Antibody variants against a bacterial GST N-terminal domain

A leucine near the end of a helix is the landmark of this site on the target, a bacterial GST N-terminal domain-containing protein. The starting antibody Fv gathers hydrophobic side chains around it and also reaches a nearby strand.

Target sequence: MSMLTLYVKTGCPYCAKVLAAVEELGLTIEEKNIADDAVAEELISLGGKRQVPYLVDSERSVAMYESDDIVDYLREHYGTNPMETEGETKPAHNGEEL

Starting Fv: VH: QVQLQESGPGLVKPSETLSLTCTVSGFSSSFFVGHWVRQAPGKGLEWLGVIIDGIMTVYNTPFTSRLTISVDTSKNQFSLKLSSVTAADTAVYYCARRDKAFVRHWGQGTLVTVSS VL: EIVLTQSPDFQSVTPKEKVTITCRASQSVRSELHWYQQKPDQSPKLLIKHASELLSGIPSRFSGSGSGTDFTLTINSLEAEDAATYYCQQELNFRWTFGQGTKLEIK

Predicted starting complex, target first:
């Protein structure tokens, strides 16, 4: 079990990229939206920049900016789940399924 | 203006627990990230750990068995307890935090001497 | 664990000279590298954040550069008040590591 939080902004395509990976991996994530000023202050206090997406994994004590790094991290540490077999296809897979 | 001040006993006996409190004044945010750093006389800076209220606490690896960092948001304070101290724990102890304006606030430091 | 190695450990410097201090990280810290100045009996003071962003109120003779594993603090035309110990510090994953420090003295 993990305690994942993602700081986002409504309409952010980079945030949407991460959320798609979260869904693909079957993960539960708490979304915090920086439209709320208190959330934006929290983000800046944690990461030092007013920039989204920003991931916090409190179980593993890891945090990072950059949507591609976040996706790579999630796949590396949560993507070895046996429930995800070669036969399971996600329509939004990046490869040949445009 | 955010200010930090360390307080606690300046002398601690070996094998006892070192206990310090950092009081934050001029606080402008409810969200709290507090660090502890120490510096032995004539030596460099050594990070001890951080508390991120409501999320997690992270300790520097050598201290994981002896160190507790806690926060009391009602008093705008966060605290350090370091158990089983020896002379090697003699140092100036600093508290530090980041403001939403990305300013690193440091306390003035307090010397703690571990001596019998 | 991320280790930061500074160079040099110590330098005695004539005023007006250019000073260069390096910091090498054992693994990439991206741009999460900061520089501090510490004078005797004082708390550390942040000079540069995120490798190259100079803090408000810090003299423009200070500059920083680098990313990944190799970082540099530069003082163009050293002033007497710049005599201090300088530390690099990384902040990846909420963990802080400090370099061992570089002490600058005035000749």
């Amino acid at each position: 079990m993990s305690m994942l939080t993602l700081y986002v902004k409504t309409g952010c395509p980079y945030c949407a990229k991460v959320l798609a990976a979260v869904e693909e991996l079957g993960l539960t994530i708490e979304e915090k939206n920086i439209a709320d000023d208190a959330v934006a202050e929290e983000l800046i206090s944690l990461g030092g920049k007013r920039q989204v997406p920003y991931l916090v994994d409190s179980e593993r004590s890891v945090a990072m900016y950059e949507s591609d790094d976040i996706v790579d991290y999630l796949r590396e540490h949560y993507g070895t789940n046996p429930m995800e077999t070669e036969g399971e296809t996600k329509p939004a897979h990046n490869g040949e399924e445009l | 203006q955010v200010q930090l001040q360390e307080s606690g006993p300046g002398l601690v006996k070996p094998s006892e627990t070192l206990s310090l409190t950092c009081t934050v004044s001029g606080f402008s945010s409810s969200f709290f990230v507090g660090h502890w750093v120490r510096q032995a006389p004539g030596k460099g800076l050594e990070w001890l750990g951080v508390i991120i209220d409501g999320i997690m606490t992270v300790y520097n690896t050598p201290f994981t068995s002896r160190l507790t960092i806690s926060v009391d948001t009602s008093k705008n304070q966060f605290s350090l307890k370091l158990s089983s101290v020896t002379a090697a724990d003699t140092a100036v102890y600093y508290c530090a935090r980041r403001d939403k304006a990305f300013v690193r606030h440091w306390g003035q430091g307090t010397l703690v001497t571990v001596s019998s | 664990e991320i280790v930061l190695t500074q160079s040099p450990d110590f330098q005695s410097v004539t005023p007006k000279e250019k000073v260069t201090i390096t910091c090498r990280a054992s693994q990439s810290v991206r741009s999460e590298l900061h520089w501090y100045q510490q004078k005797p009996d004082q708390s550390p003071k942040l000079l540069i954040k995120h490798a190259s962003e100079l803090l408000s109120g810090i003299p423009s003779r200070f500059s920083g550069s680098g990313s990944g594993t190799d970082f540099t603090l530069t003082i163009n035309s050293l002033e007497a008040e710049d005599a201090a110990t300088y530390y690099c510090q990384q902040e990846l994953n909420f963990r802080w590591t400090f370099g061992q420090g570089t002490k600058l003295e005035i000749k």

That leucine is target L46, with each chain numbered sequentially rather than by an antibody scheme. Every structure and effect described here comes from computational prediction, not measurement. Each round mutates the reference, meaning the best design so far, and is compared with it.

Round 1. Light-chain F94R replaces a CDR-L3 ring that rests against target L46, V56 and A63. The modelled interaction gets weaker, and no reliable pose emerges. The likely reason is that this nonpolar patch offers nothing to compensate a buried arginine charge.

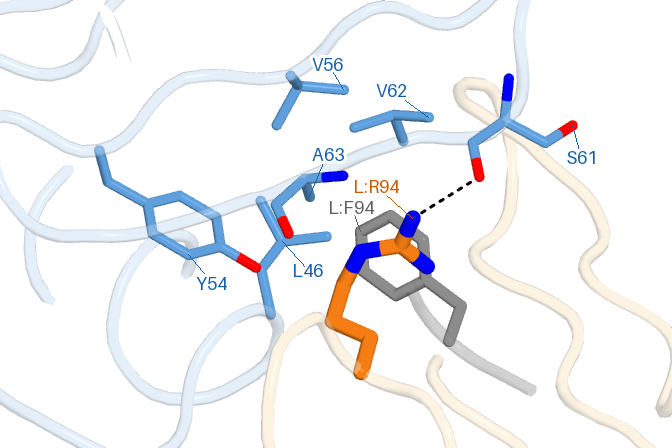
Light-chain F94R, with the old side chain in gray, the new one in orange and target residues, including L46, V56 and A63, in blue. Each close-up shows one of several predicted models, with close polar atoms joined by dashes; the description keeps to bonds found in a majority of the models.

Round 2. Heavy-chain I52R and R98Q come together. The isoleucine touches target L46, while the original arginine lies against target S45 and hydrogen-bonds to the backbone of S45 and L46. The result is a much weaker modelled interaction, with the antibody's placement uncertain. Either lost hydrophobic cover or lost hydrogen bonds could be responsible.

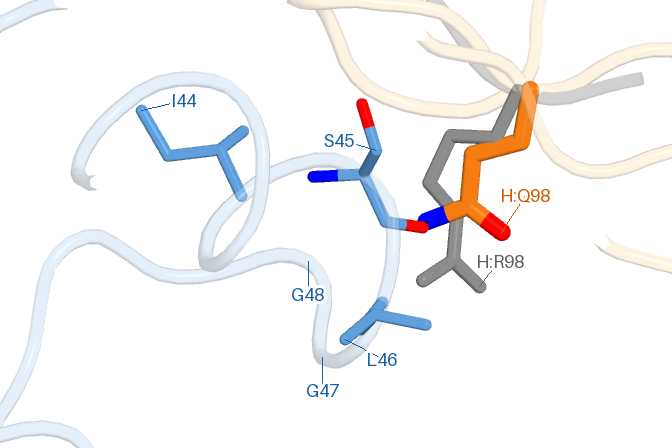
Heavy-chain R98Q beside target residues I44 through G48.

Round 3. Heavy-chain F31Y adds a hydroxyl to the CDR-H1 ring that lies across target E42, S45 and L46. This weakens the modelled interaction. The pose is too uncertain to read new contacts from, but the hydroxyl may lack room or a polar partner.

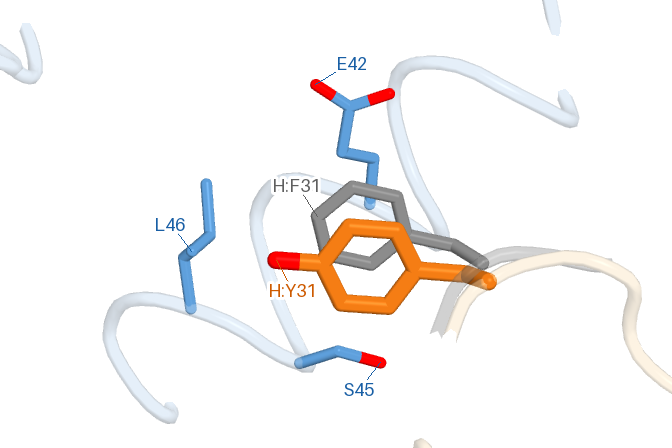
Heavy-chain F31Y with target E42, S45 and L46.

Round 4. Light-chain N93L changes a CDR-L3 asparagine that touches target V62 and hydrogen-bonds to the backbone of target A63. The modelled interaction becomes far weaker, leaving no dependable pose. Leucine is similar in size, but its side chain cannot hydrogen-bond, which suggests that this strand needs a well-placed polar partner.

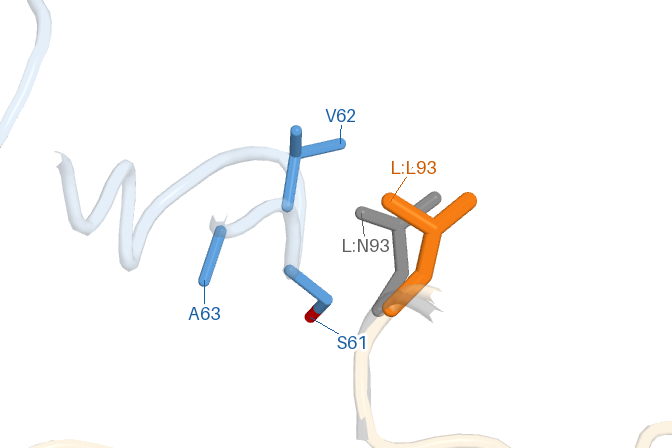
Light-chain N93L, overlaid on the reference pose, near target S61, V62 and A63.

Round 5. Heavy-chain D53P alters a CDR-H2 residue with no consistent target contact, and heavy-chain K100G removes a CDR-H3 lysine that touches target E41 and forms a salt bridge with it. Together they make the modelled interaction much stronger, and this variant becomes the reference. P53 still makes no consistent contact, but the G100 backbone hydrogen-bonds to target S45, and the heavy-chain I55 backbone to target S58. Heavy-chain M56 leaves target S58, light-chain F94 leaves target V56, and the salt bridge from light-chain E32 to target K49 disappears. Glycine may let its loop approach the helix while proline steadies CDR-H2, though their contributions cannot be separated.

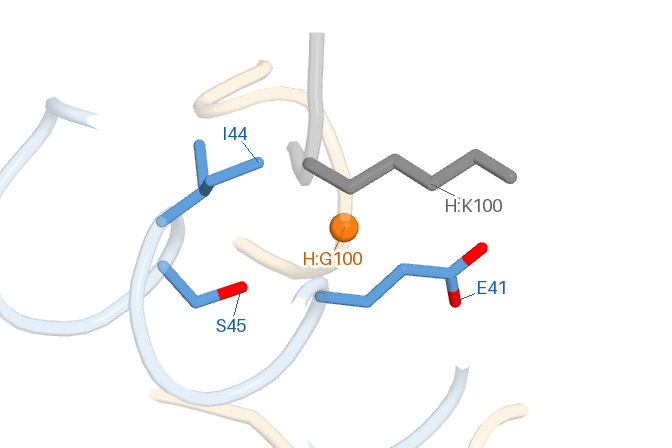
Heavy-chain K100G with target E41, I44 and S45.

Round 6. Heavy-chain F31L and M56G shrink the ring on target E42, S45 and L46 and remove the CDR-H2 side chain on target S61. A far weaker modelled interaction follows, without a trustworthy pose. Both mutations take away packing surface, and glycine may also loosen the loop.

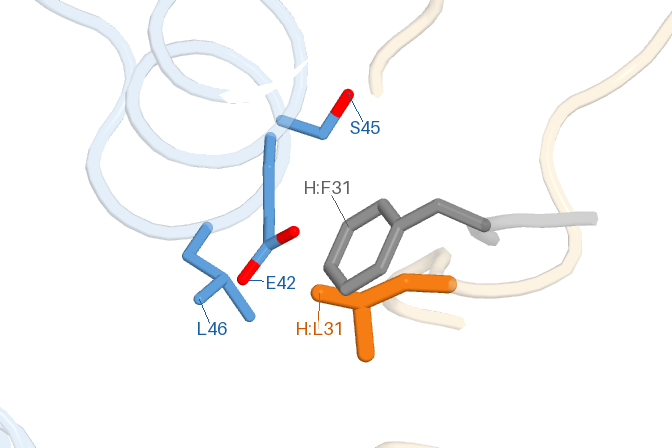
Heavy-chain F31L next to target E42, S45 and L46.

Round 7. Heavy-chain G54P puts proline at a CDR-H2 position that has no regular contact with the target. The modelled interaction is essentially unchanged, so the reference stays. Proline makes no regular contact either. Heavy-chain V33 now meets target S45 and heavy-chain M56 meets target S58, while heavy-chain I55 loses its hydrogen bond to S58. These shifts may simply cancel.

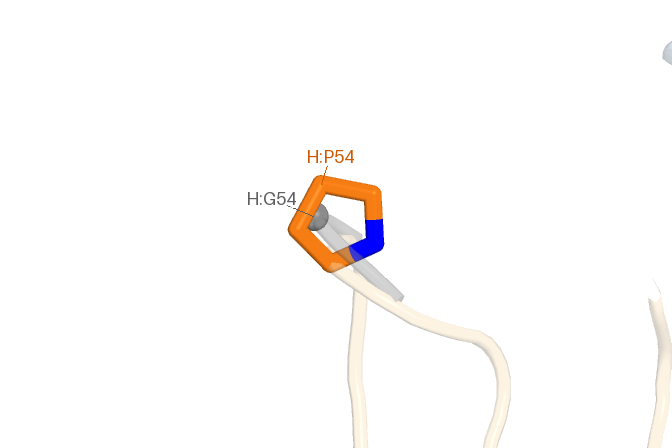
Heavy-chain G54P, with no target residue near enough to draw.

Round 8. Heavy-chain F31L now appears alone, again replacing the ring on target E42, S45 and L46. The modelled interaction comes out weaker. Leucine keeps E42 and L46 but misses S45, and heavy-chain G100 loses its hydrogen bond to that serine. A new bond from light-chain R95 to the target S61 backbone apparently does not compensate. The flat ring probably covers the helix better, and the larger loss in round 6 suggests that M56G added its own cost.

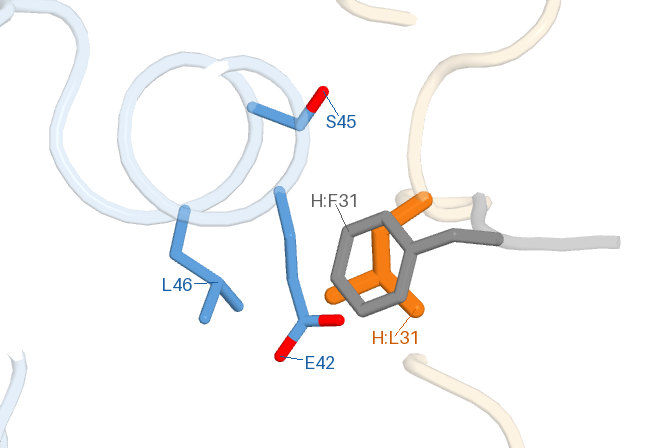
Heavy-chain F31L and target residues E42, S45 and L46.

Round 9. Heavy-chain V33Y enlarges a CDR-H1 residue that only grazes target S45 and L46. The modelled interaction weakens sharply, and the complex has no clear arrangement. Light contact need not mean spare room, and tyrosine probably crowds the helix or neighboring antibody loops.

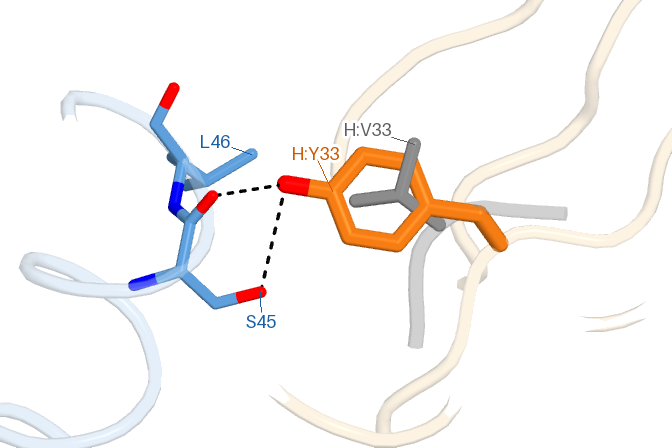
Heavy-chain V33Y beside target S45 and L46.

Round 10. Heavy-chain I55N is paired with light-chain R30Y. The isoleucine touches target L46 and bonds through its backbone to target S58, while the arginine forms a salt bridge with target D69. With both replaced, the modelled interaction is much weaker and the pose unreliable. Added polarity beside L46, the lost charge pair or the new ring could each contribute.

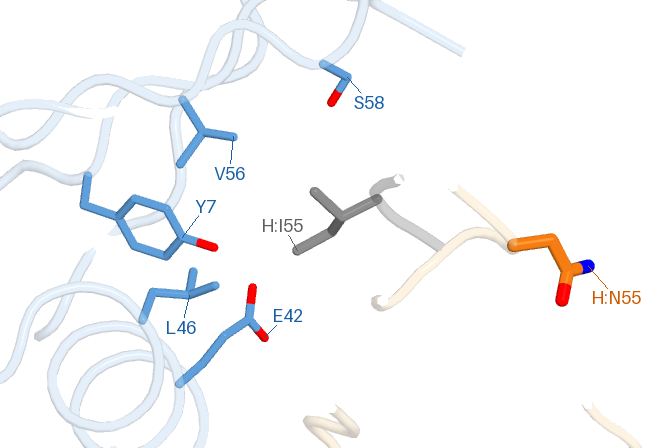
Heavy-chain I55N, overlaid on the reference pose, near target L46, V56 and S58.

Round 11. Heavy-chain F31R puts a positive charge in place of the ring contacting target E42, S45 and L46. The modelled interaction gets far weaker, and new contacts cannot be assigned. Despite the nearby target glutamates, a flexible charged side chain seems a poor substitute for a flat nonpolar one, in keeping with the tyrosine and leucine results.

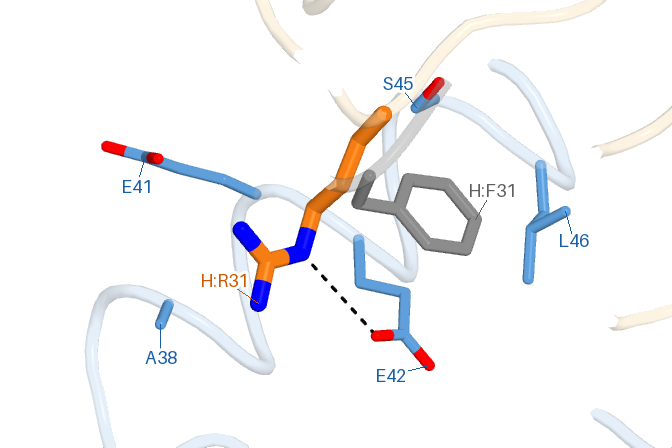
Heavy-chain F31R with target A38, E41, E42, S45 and L46.

Round 12. Light-chain N93Q lengthens by one methylene the side chain that touches target V62 and bonds to the A63 backbone. This makes the modelled interaction much weaker. Glutamine only brushes those residues, although heavy-chain F102 gains contact with target I44 and light-chain E32 regains its salt bridge to target K49. Taken with round 4, this suggests that the position needs both the amide and asparagine's shorter reach.

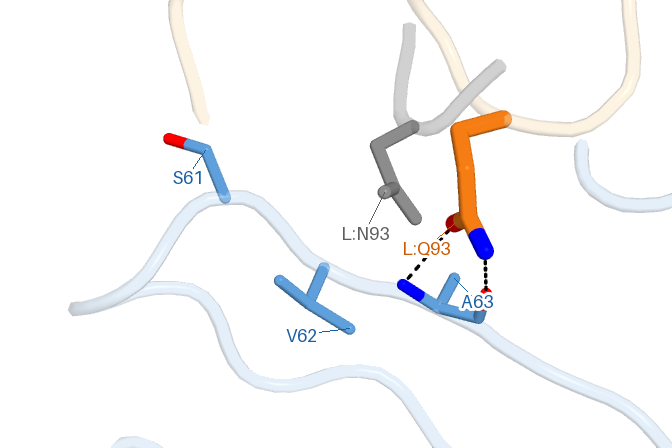
Light-chain N93Q beside target S61, V62 and A63.

Round 13. Heavy-chain R104D reverses the charge of a CDR-H3 residue with no persistent target contact. The modelled interaction gets stronger, and the mutation joins the reference. Aspartate also stays off the target, but other heavy-chain residues adjust: R98 packs against target S45, the D99 backbone hydrogen-bonds to that serine, F102 reaches target G47, and I55 leaves target L46. The effect is presumably indirect, through loop shape or overall charge.

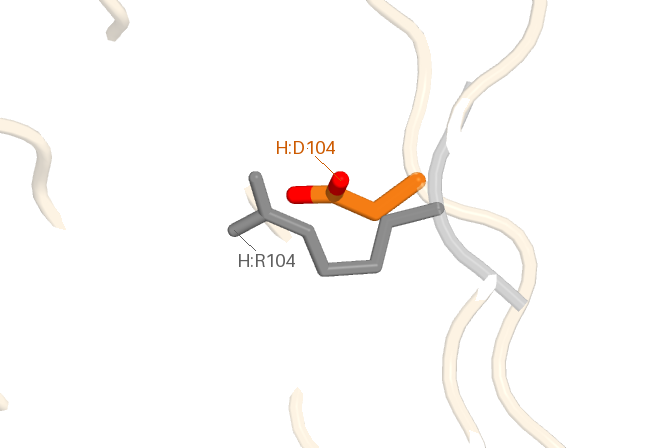
Heavy-chain R104D, with no target residue close enough to show.

Round 14. Heavy-chain M56T puts a short polar side chain where methionine leans on target S61. The strength of the modelled interaction stays about level, and the mutation is not kept. Threonine hydrogen-bonds to S61, heavy-chain I55 returns to target L46, and light-chain F94 shifts from target L46 to S61. One kind of contact appears to stand in for another.

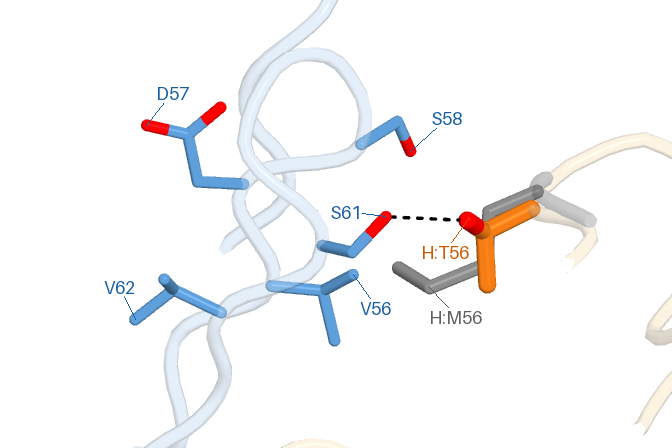
Heavy-chain M56T near target D57, S58 and S61.

Round 15. Heavy-chain R98S shortens the side chain lying against target S45, and light-chain H50L replaces a CDR-L2 histidine that bonds to the target G47 backbone and touches G48. The pair leaves the modelled interaction far weaker, with no settled pose. Round 2 also replaces R98 and fares similarly, which casts suspicion on that loss, but neither round isolates it.

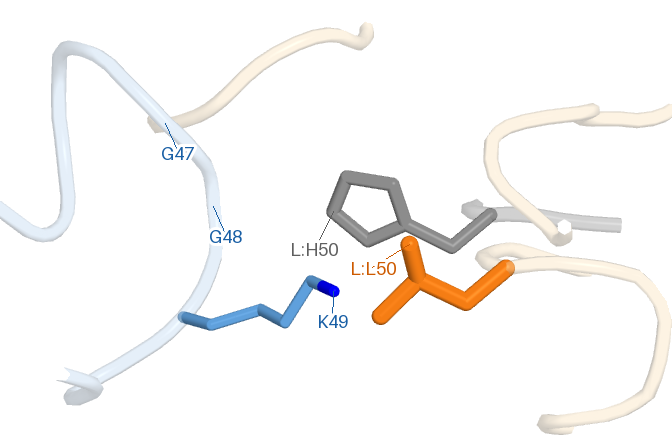
Light-chain H50L with target G47, G48 and K49.

Round 16. Light-chain H50F swaps the same histidine, which contacts target G47 and G48, for a nonpolar ring. A stronger modelled interaction results, making this the new reference. Phenylalanine stays on G48 without the hydrogen bond, heavy-chain F102 gains contact with target L46, and light-chain R30 loses its salt bridge to target D69. Glycine leaves its backbone exposed, so a broad ring may lie against it well enough to outweigh the lost bond.

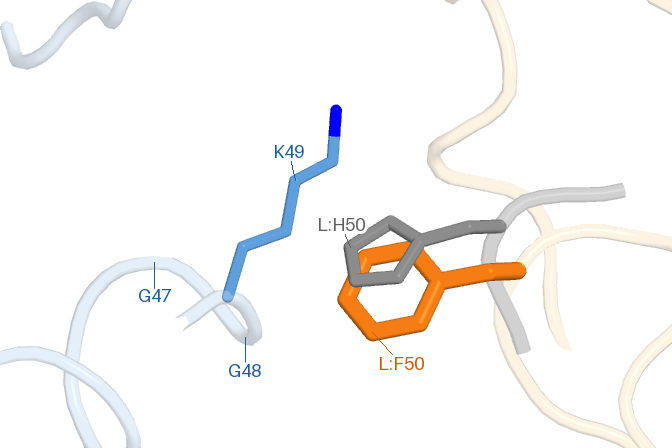
Light-chain H50F with target G47, G48 and K49.

The best design overall carries heavy-chain D53P, K100G and R104D plus light-chain H50F. Its modelled interaction is much stronger than that of the start, and its interface is predicted with confidence.

Final Fv: VH: QVQLQESGPGLVKPSETLSLTCTVSGFSSSFFVGHWVRQAPGKGLEWLGVIIPGIMTVYNTPFTSRLTISVDTSKNQFSLKLSSVTAADTAVYYCARRDGAFVDHWGQGTLVTVSS VL: EIVLTQSPDFQSVTPKEKVTITCRASQSVRSELHWYQQKPDQSPKLLIKFASELLSGIPSRFSGSGSGTDFTLTINSLEAEDAATYYCQQELNFRWTFGQGTKLEIK

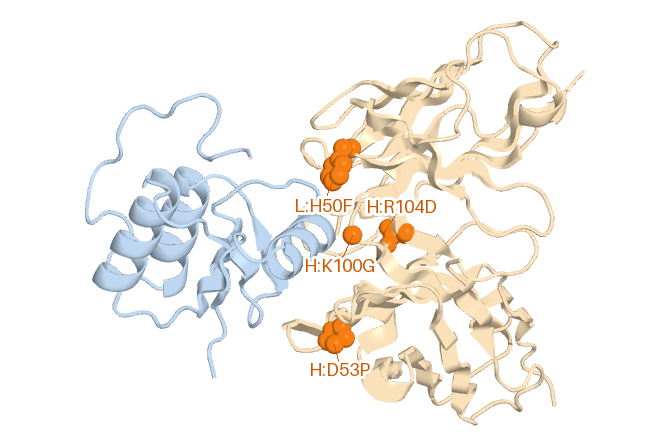
The final complex, with the target in pale blue, the antibody in pale orange and side chains that differ from the start as orange spheres.

The predictions favor nonpolar cover around target L46 and the end of its helix. Heavy-chain F31 spans target E42, S45 and L46, heavy-chain I52 touches L46, and light-chain F94 links L46 to target A63. Heavy-chain F102 lies along target I44 through G48, with light-chain F50 joining it at G48.

They also favor precisely placed hydrogen bonds: asparagine at light-chain 93 for the target A63 backbone, heavy-chain R98 and the D99 backbone for target S45, and the heavy-chain I55 backbone for target S58. In the heavy-chain loops, P53 with G100 is preferred, as is D104, while position 56 accepts methionine or threonine. The starting salt bridges appear dispensable, since none remains in the best design.

The predictions argue against arginine at heavy-chain 31 or light-chain 94, tyrosine or leucine at heavy-chain 31, a bulky ring at heavy-chain 33, and a longer or nonpolar side chain at light-chain 93. Replacing heavy-chain I52, I55 or R98 also looks risky, although that evidence comes only from paired mutations.